# Interface mutations in a minibinder against a YbaB/EbfC family protein

A tyrosine set among the prolines of a loop is the most distinctive residue of this site on a YbaB/EbfC family DNA-binding protein from Pseudonocardiaceae. The site continues across a face of β-strands to an acidic C-terminal tail.

Target sequence: MLESDARKIVTEIQQKIGQDDTADQALSATVKTDRSQPSYSPPGAGRPTFIQYYIQISDGSRTALLDLDQAAALRDEIEPNADADSVFGAIRSQEVRIDDVE

Starting 88-residue minibinder: DEAELYAFLYANFFKIYKFLQRQLILKEDGLSKRSLERAKEEFYEMKKEFEREFKRRAKEVGAGKEVREVYLHIIAELEEEYREILLN

Modelled complex:
Amino acid sequence: MLESDARKIVTEIQQKIGQDDTADQALSATVKTDRSQPSYSPPGAGRPTFIQYYIQISDGSRTALLDLDQAAALRDEIEPNADADSVFGAIRSQEVRIDDVE
Amino acid sequence: DEAELYAFLYANFFKIYKFLQRQLILKEDGLSKRSLERAKEEFYEMKKEFEREFKRRAKEVGAGKEVREVYLHIIAELEEEYREILLN
Repeated sequence: MLESDARKIVTEIQQKIGQDDTADQALSATVKTDRSQPSYSPPGAGRPTFIQYYIQISDGSRTALLDLDQAAALRDEIEPNADADSVFGAIRSQEVRIDDVE
Repeated sequence: DEAELYAFLYANFFKIYKFLQRQLILKEDGLSKRSLERAKEEFYEMKKEFEREFKRRAKEVGAGKEVREVYLHIIAELEEEYREILLN
């Protein structure tokens, strides 16, 4: 899992959705890092450390976490200047879970 | 064999643990009540399937006390994480 790959992909998505200019619906793409270790270490398993990179897509009402393959597919599918509905439509077509936020 | 049973235990432990950590990330955005309830239901379904498969595989190989204790520790850890992330 490469952090540089995650940041490259998110930058390309940000450019397509115009995150750095103006986002009508606050559409955003950000890198999320999960750095976690379970407190229990099963015998013979060693001490696993999970470092996972995700791209989180949000418009303030909806959120989704994409792994790197899903994010790359999203990047390739969306058109320049994609709006929130088209972005979340593409996410849904990849069968990625979309959650509502309050 | 017993090595396969341990591999099954660790795979499911890490799968469900990772699911819970993803919910923690999403919760930072303020998940709706409906989305939170969906996450709770998904945890229970994964735990139920994990338990069913463990019982089947443990019976098949005649699993001893040690591996059954590892299973119980895994379940306790996952339930603790569930309470901290989804019930708080």

Binder helix 1 runs from the target's Tyr40 loop across the strands, the following loop and helix 2 meet the tail, and helix 3 lies against Tyr40. All structures and outcomes here are computed rather than measured, so every effect on binding is a prediction. Each variant is made from, and compared with, the best design so far, called the working design.

## 1. Arg22Lys/Val70Thr

Arg22Lys/Val70Thr scores about level with the working design and is not kept. In helix 1, lysine still rests on target Tyr54 and Leu65 but lacks arginine's hydrogen bond to the Leu65 backbone. In helix 3, threonine gives up valine's contact with target Pro43. Neither lost interaction appears essential.

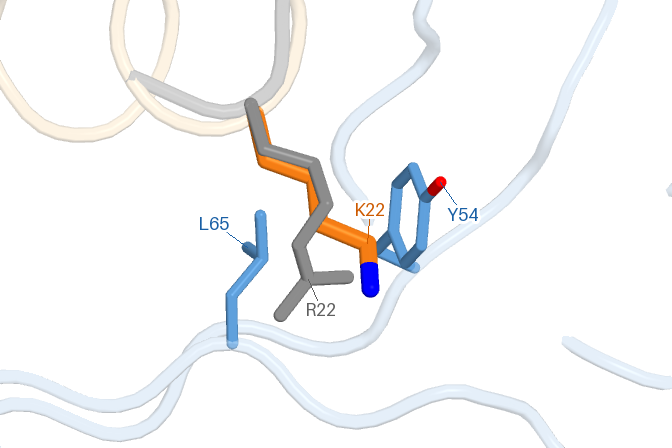
Arg22Lys beside target Tyr54 and Leu65, with the old side chain gray, the new one orange and target residues blue. These views use one predicted model apiece and draw its polar contacts as dashes; the discussion ignores those that don't recur across predictions.

## 2. Arg22Leu/Glu77Met

Arg22Leu/Glu77Met scores below the working design. No reliable pose emerges, so the new contacts are unknown. Both replacements are nonpolar and may sacrifice hydrogen bonds, from Arg22 to the target's Leu65 backbone and from Glu77 in helix 3 to target Ser39.

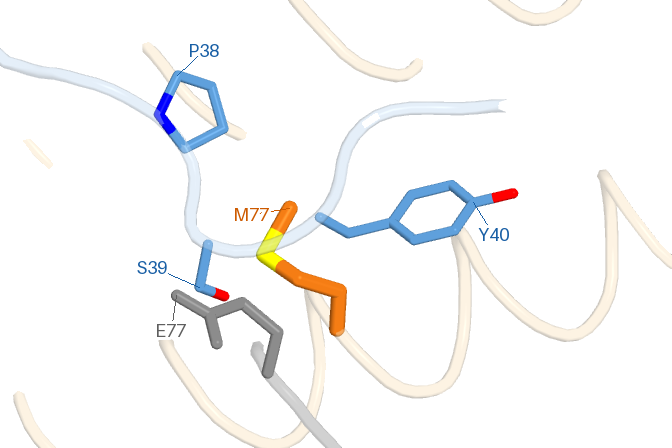
Glu77Met with target Pro38, Ser39 and Tyr40.

## 3. Gly30Lys/Leu31Lys

With Gly30Lys/Leu31Lys, the binder scores below the working design and cannot be placed with confidence. In its original loop, Gly30 forms a backbone hydrogen bond with target Glu102, and Leu31 touches target Asp99. Lysines complement the tail's charge, but the loop may need glycine's flexibility or leucine's packing.

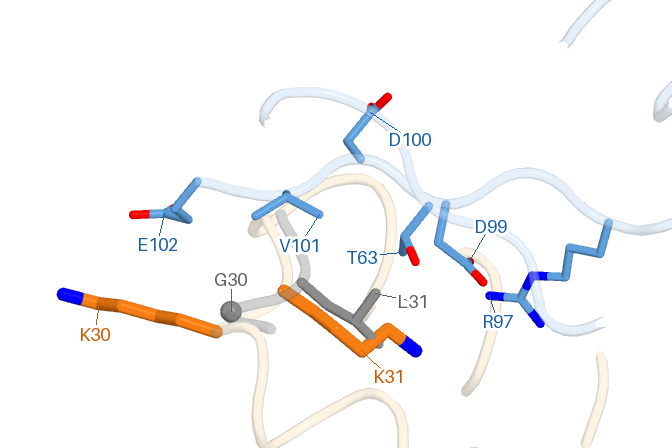
Gly30Lys/Leu31Lys near target Asp99, Asp100 and Glu102.

## 4. Ser35Tyr

Ser35Tyr alone scores below the working design, leaving the pose uncertain. This helix 2 serine sits against target Asp99 and hydrogen-bonds to the Asp100 backbone. An aromatic ring is probably too large for so close an approach.

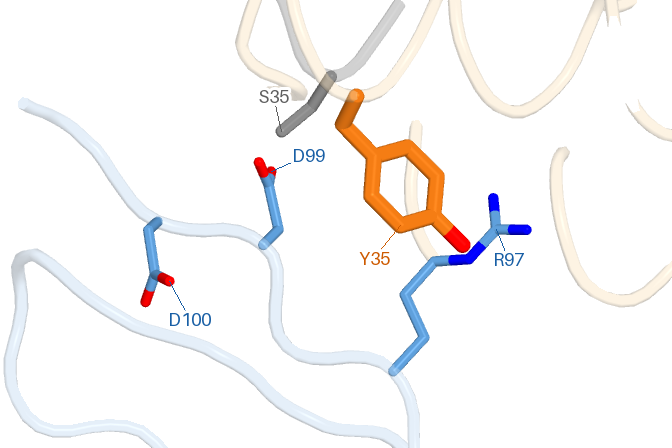
Ser35Tyr with target Arg97, Asp99 and Asp100.

## 5. Tyr10Met/Ser32Arg

The Tyr10Met/Ser32Arg variant scores below the working design. Binder Tyr10 lies along target Pro42, Gly44 and Ala45 and bonds to the Pro43 backbone, while binder Ser32 pairs backbones with target Asp100. Without a dependable model of the variant, the cause cannot be assigned to either mutation.

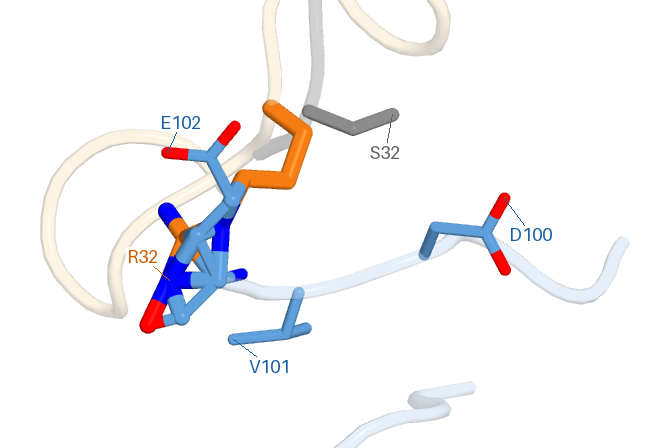
Ser32Arg beside target Asp100, Val101 and Glu102.

## 6. Leu26His

Leu26His scores below the working design and yields no trustworthy pose. The leucine, in helix 1, meets target Leu65 on the strand face, a hydrophobic contact that a polar imidazole probably serves poorly.

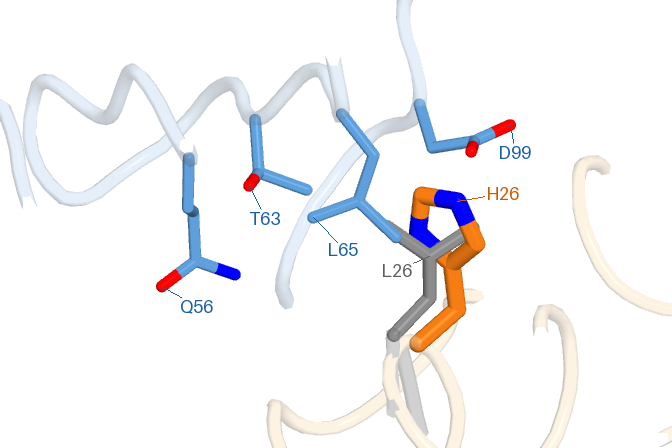
Leu26His with target Gln56, Thr63, Leu65 and Asp99.

## 7. Phe13Tyr

Phe13Tyr scores above the working design and is carried forward. The helix 1 ring keeps its contacts with target Pro38, Tyr40 and Pro42 and adds a hydrogen bond to the Tyr40 backbone, the likely source of the gain. Elsewhere, binder Tyr17 gains a bond to target Ser36, and binder Glu77 loses its bond to the Ser39 backbone.

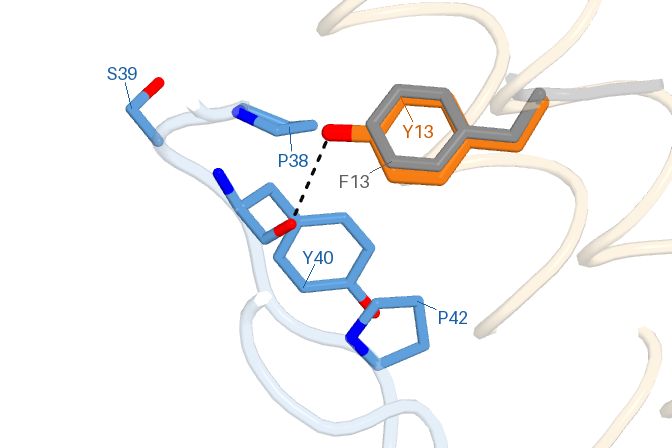
Phe13Tyr with target Pro38, Ser39, Tyr40 and Pro42.

## 8. Phe14Tyr/Gln21Arg

Phe14Tyr/Gln21Arg, both in helix 1, scores above the working design and replaces it. Tyr14 covers target Pro38, Pro48 and Phe50, as phenylalanine does. Arg21 retains glutamine's contact with target Ser36 and adds a salt bridge to Asp34. That charge pair is a plausible explanation, although neither mutation is tested alone.

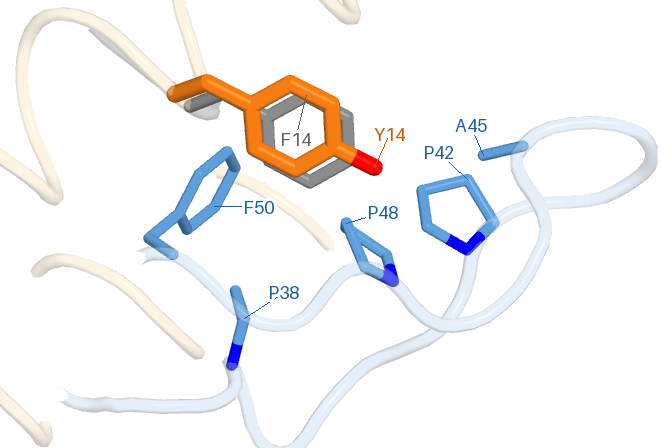
Phe14Tyr among target Pro38, Pro48 and Phe50.

## 9. Ser32Lys

Ser32Lys leaves the score essentially unchanged, and serine stays. The backbone bond to target Asp100 persists, and lysine adds contact with Val101 but no salt bridge to the acidic tail. This loop position seems to act mainly through its backbone.

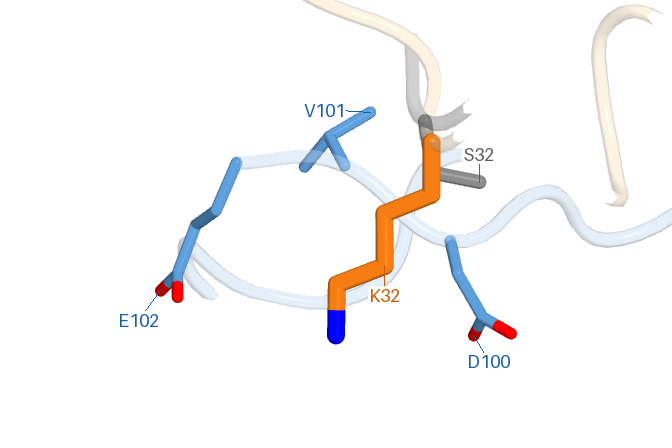
Ser32Lys with target Asp100, Val101 and Glu102.

## 10. Tyr10Phe/Lys33Glu

Tyr10Phe/Lys33Glu scores above the working design, and both mutations are retained. Lacking the hydroxyl, Phe10 loses the bond to the target's Pro43 backbone, leaves Ala45 and lies against Tyr40, Ser41 and Pro42. In helix 2, Lys33 only grazes target Glu102, and Glu33 has no persistent partner. The repacked ring may be responsible, but its effect is not isolated.

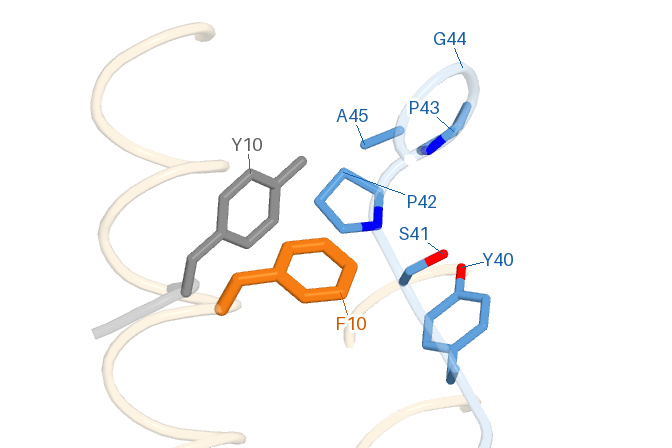
Tyr10Phe along the target loop from Tyr40 to Ala45.

## 11. Phe10Tyr/Leu31Phe

Phe10Tyr/Leu31Phe scores below the working design. The restored tyrosine hydrogen-bonds to target Tyr40 and leaves Ser41, while Phe31 touches target Asp99 as leucine does. Despite new polar contacts elsewhere, binder Tyr17 and Asp29 lose bonds to target Gln37 and Thr63, respectively, suggesting a less favorable seating of helix 1.

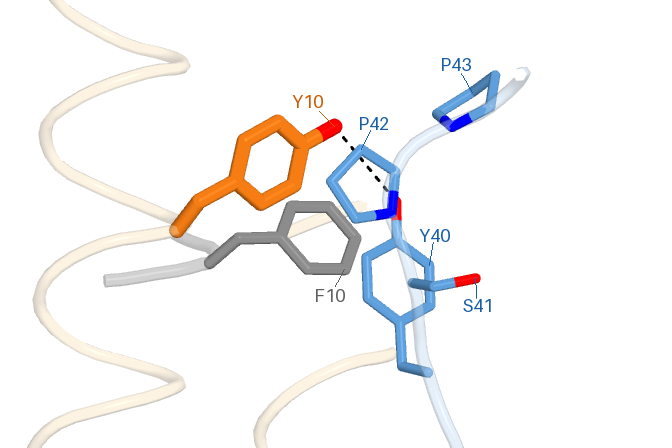
Phe10Tyr with target Tyr40, Ser41, Pro42 and Pro43.

## 12. Asp29Ser/Glu77Asp

The pair Asp29Ser/Glu77Asp scores above the working design and is adopted. At the end of helix 1, Ser29 keeps the hydrogen bond to target Gln56 but loses aspartate's contacts with Thr63 and Val101. Asp77, like glutamate, rests on target Tyr40. The contacts do not explain the improvement.

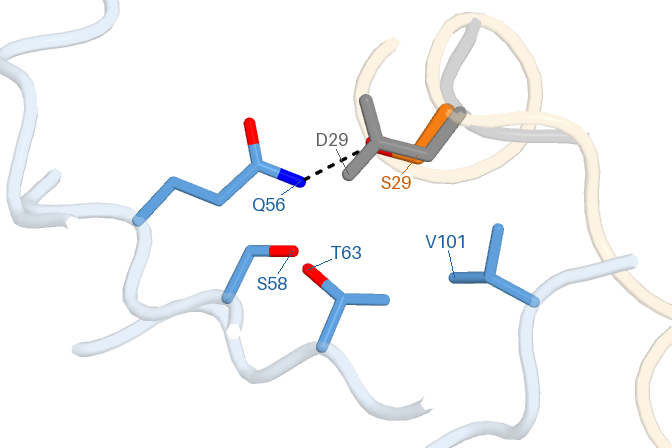
Asp29Ser near target Gln56, Thr63 and Val101.

## 13. Phe19Tyr/Ser35Gly

Phe19Tyr/Ser35Gly scores roughly even with the working design and is set aside. Either ring at binder position 19 only brushes target Arg97. Glycine loses serine's bond to the target's Asp100 backbone and most contact with Asp99. Given Ser35Tyr, small size may matter more here than that bond.

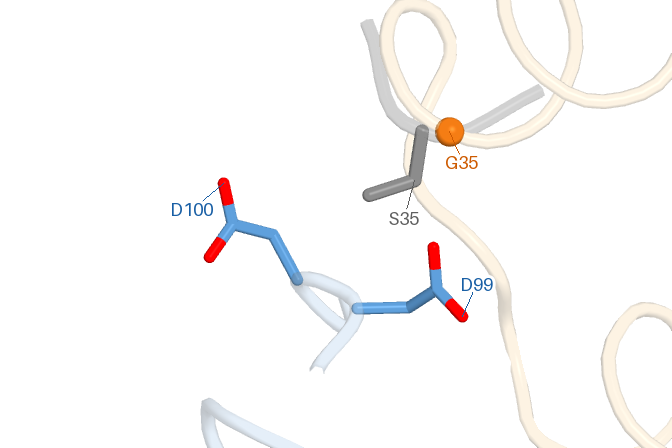
Ser35Gly beside target Asp99 and Asp100.

## 14. Ser29Ala/Arg38Ala

Ser29Ala/Arg38Ala scores below the working design. Ala29 cannot hydrogen-bond to target Gln56, while Ala38 removes a helix 2 positive charge from beside target Arg97. Losing the bond may outweigh any relief of repulsion, though either mutation could be responsible.

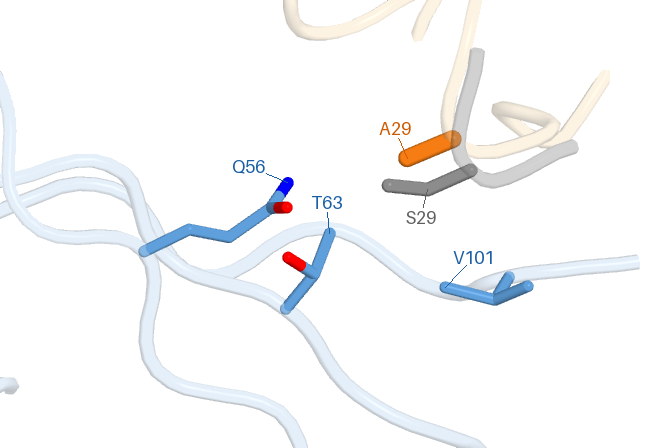
Ser29Ala with target Gln56, Thr63 and Val101.

## 15. Arg22His

On its own, Arg22His scores below the working design. Histidine touches target Leu65 but no longer reaches Tyr54. Since lysine keeps both contacts in variant 1, the position appears to favor a long, flexible, positively charged side chain.

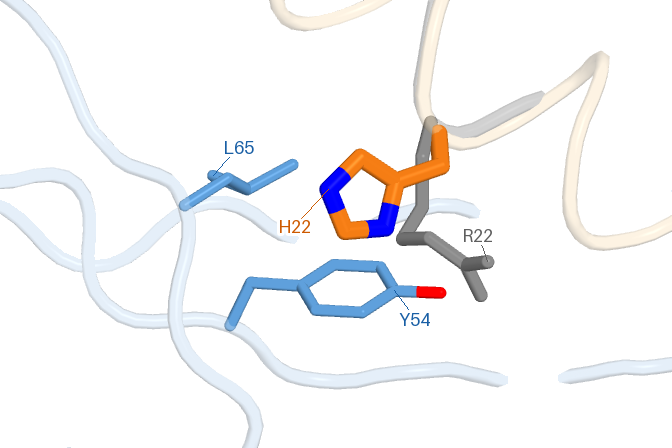
Arg22His beside target Tyr54 and Leu65.

## 16. Leu26Glu/Glu42Leu

Leu26Glu/Glu42Leu scores below the working design. Glu26 places a charge against hydrophobic target Leu65, and Leu42 in helix 2 forfeits the salt bridge to target Arg97. Binder Arg22 finds new polar partners, including target Asp67, but binder Ser29 loses its bond to Gln56. Both mutations plausibly carry a cost.

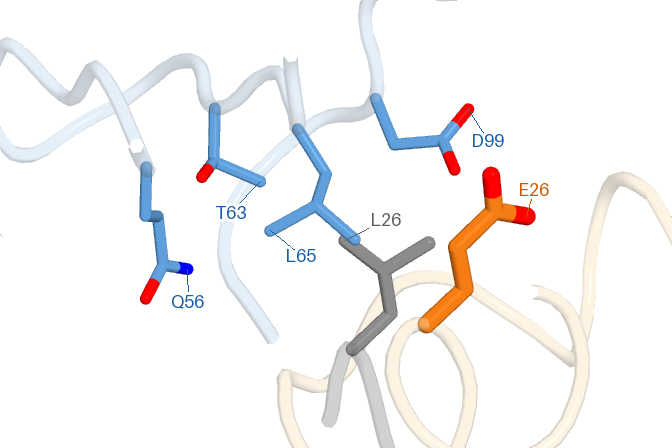
Leu26Glu with target Gln56, Thr63, Leu65 and Asp99.

## The final design and the target's preferences

Variant 12 is the best overall and scores far above the starting design. It carries Tyr10Phe/Phe13Tyr/Phe14Tyr/Gln21Arg/Asp29Ser/Lys33Glu/Glu77Asp, and its interface is predicted with confidence.

Final sequence: DEAELYAFLFANYYKIYKFLRRQLILKESGLSERSLERAKEEFYEMKKEFEREFKRRAKEVGAGKEVREVYLHIIADLEEEYREILLN

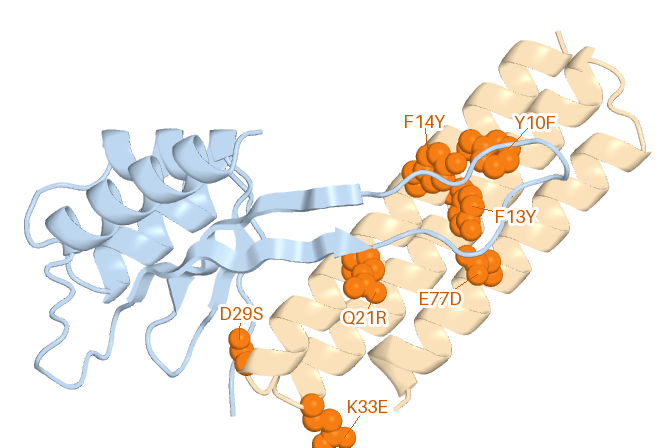
The final complex, with the target pale blue, the binder pale orange and side chains that differ from the start as orange spheres.

The predictions favor aromatic residues at binder positions 10, 13, 14 and 17, against the target's proline-rich loop and Phe50, with helix 3 also contacting Tyr40. Binder Tyr13, which bonds to the loop backbone, is the only gain traced to a single mutation. Across the strands, the favored binder has arginine at 21 facing target Asp34, a long basic residue at 22 spanning Tyr54 and Leu65, aliphatic residues at 25 and 26 on Leu65, and a small hydrogen-bonding residue at 29 for Gln56.

At the tail, the models favor preserving the backbone pairing of binder loop 30–32, a small residue at 35, and glutamate at 42 opposite target Arg97. They disfavor bulk at 35, histidine at 22 and polar residues at 26. None of the positive charges added to the binder loop brings a predicted gain, despite the tail's acidity.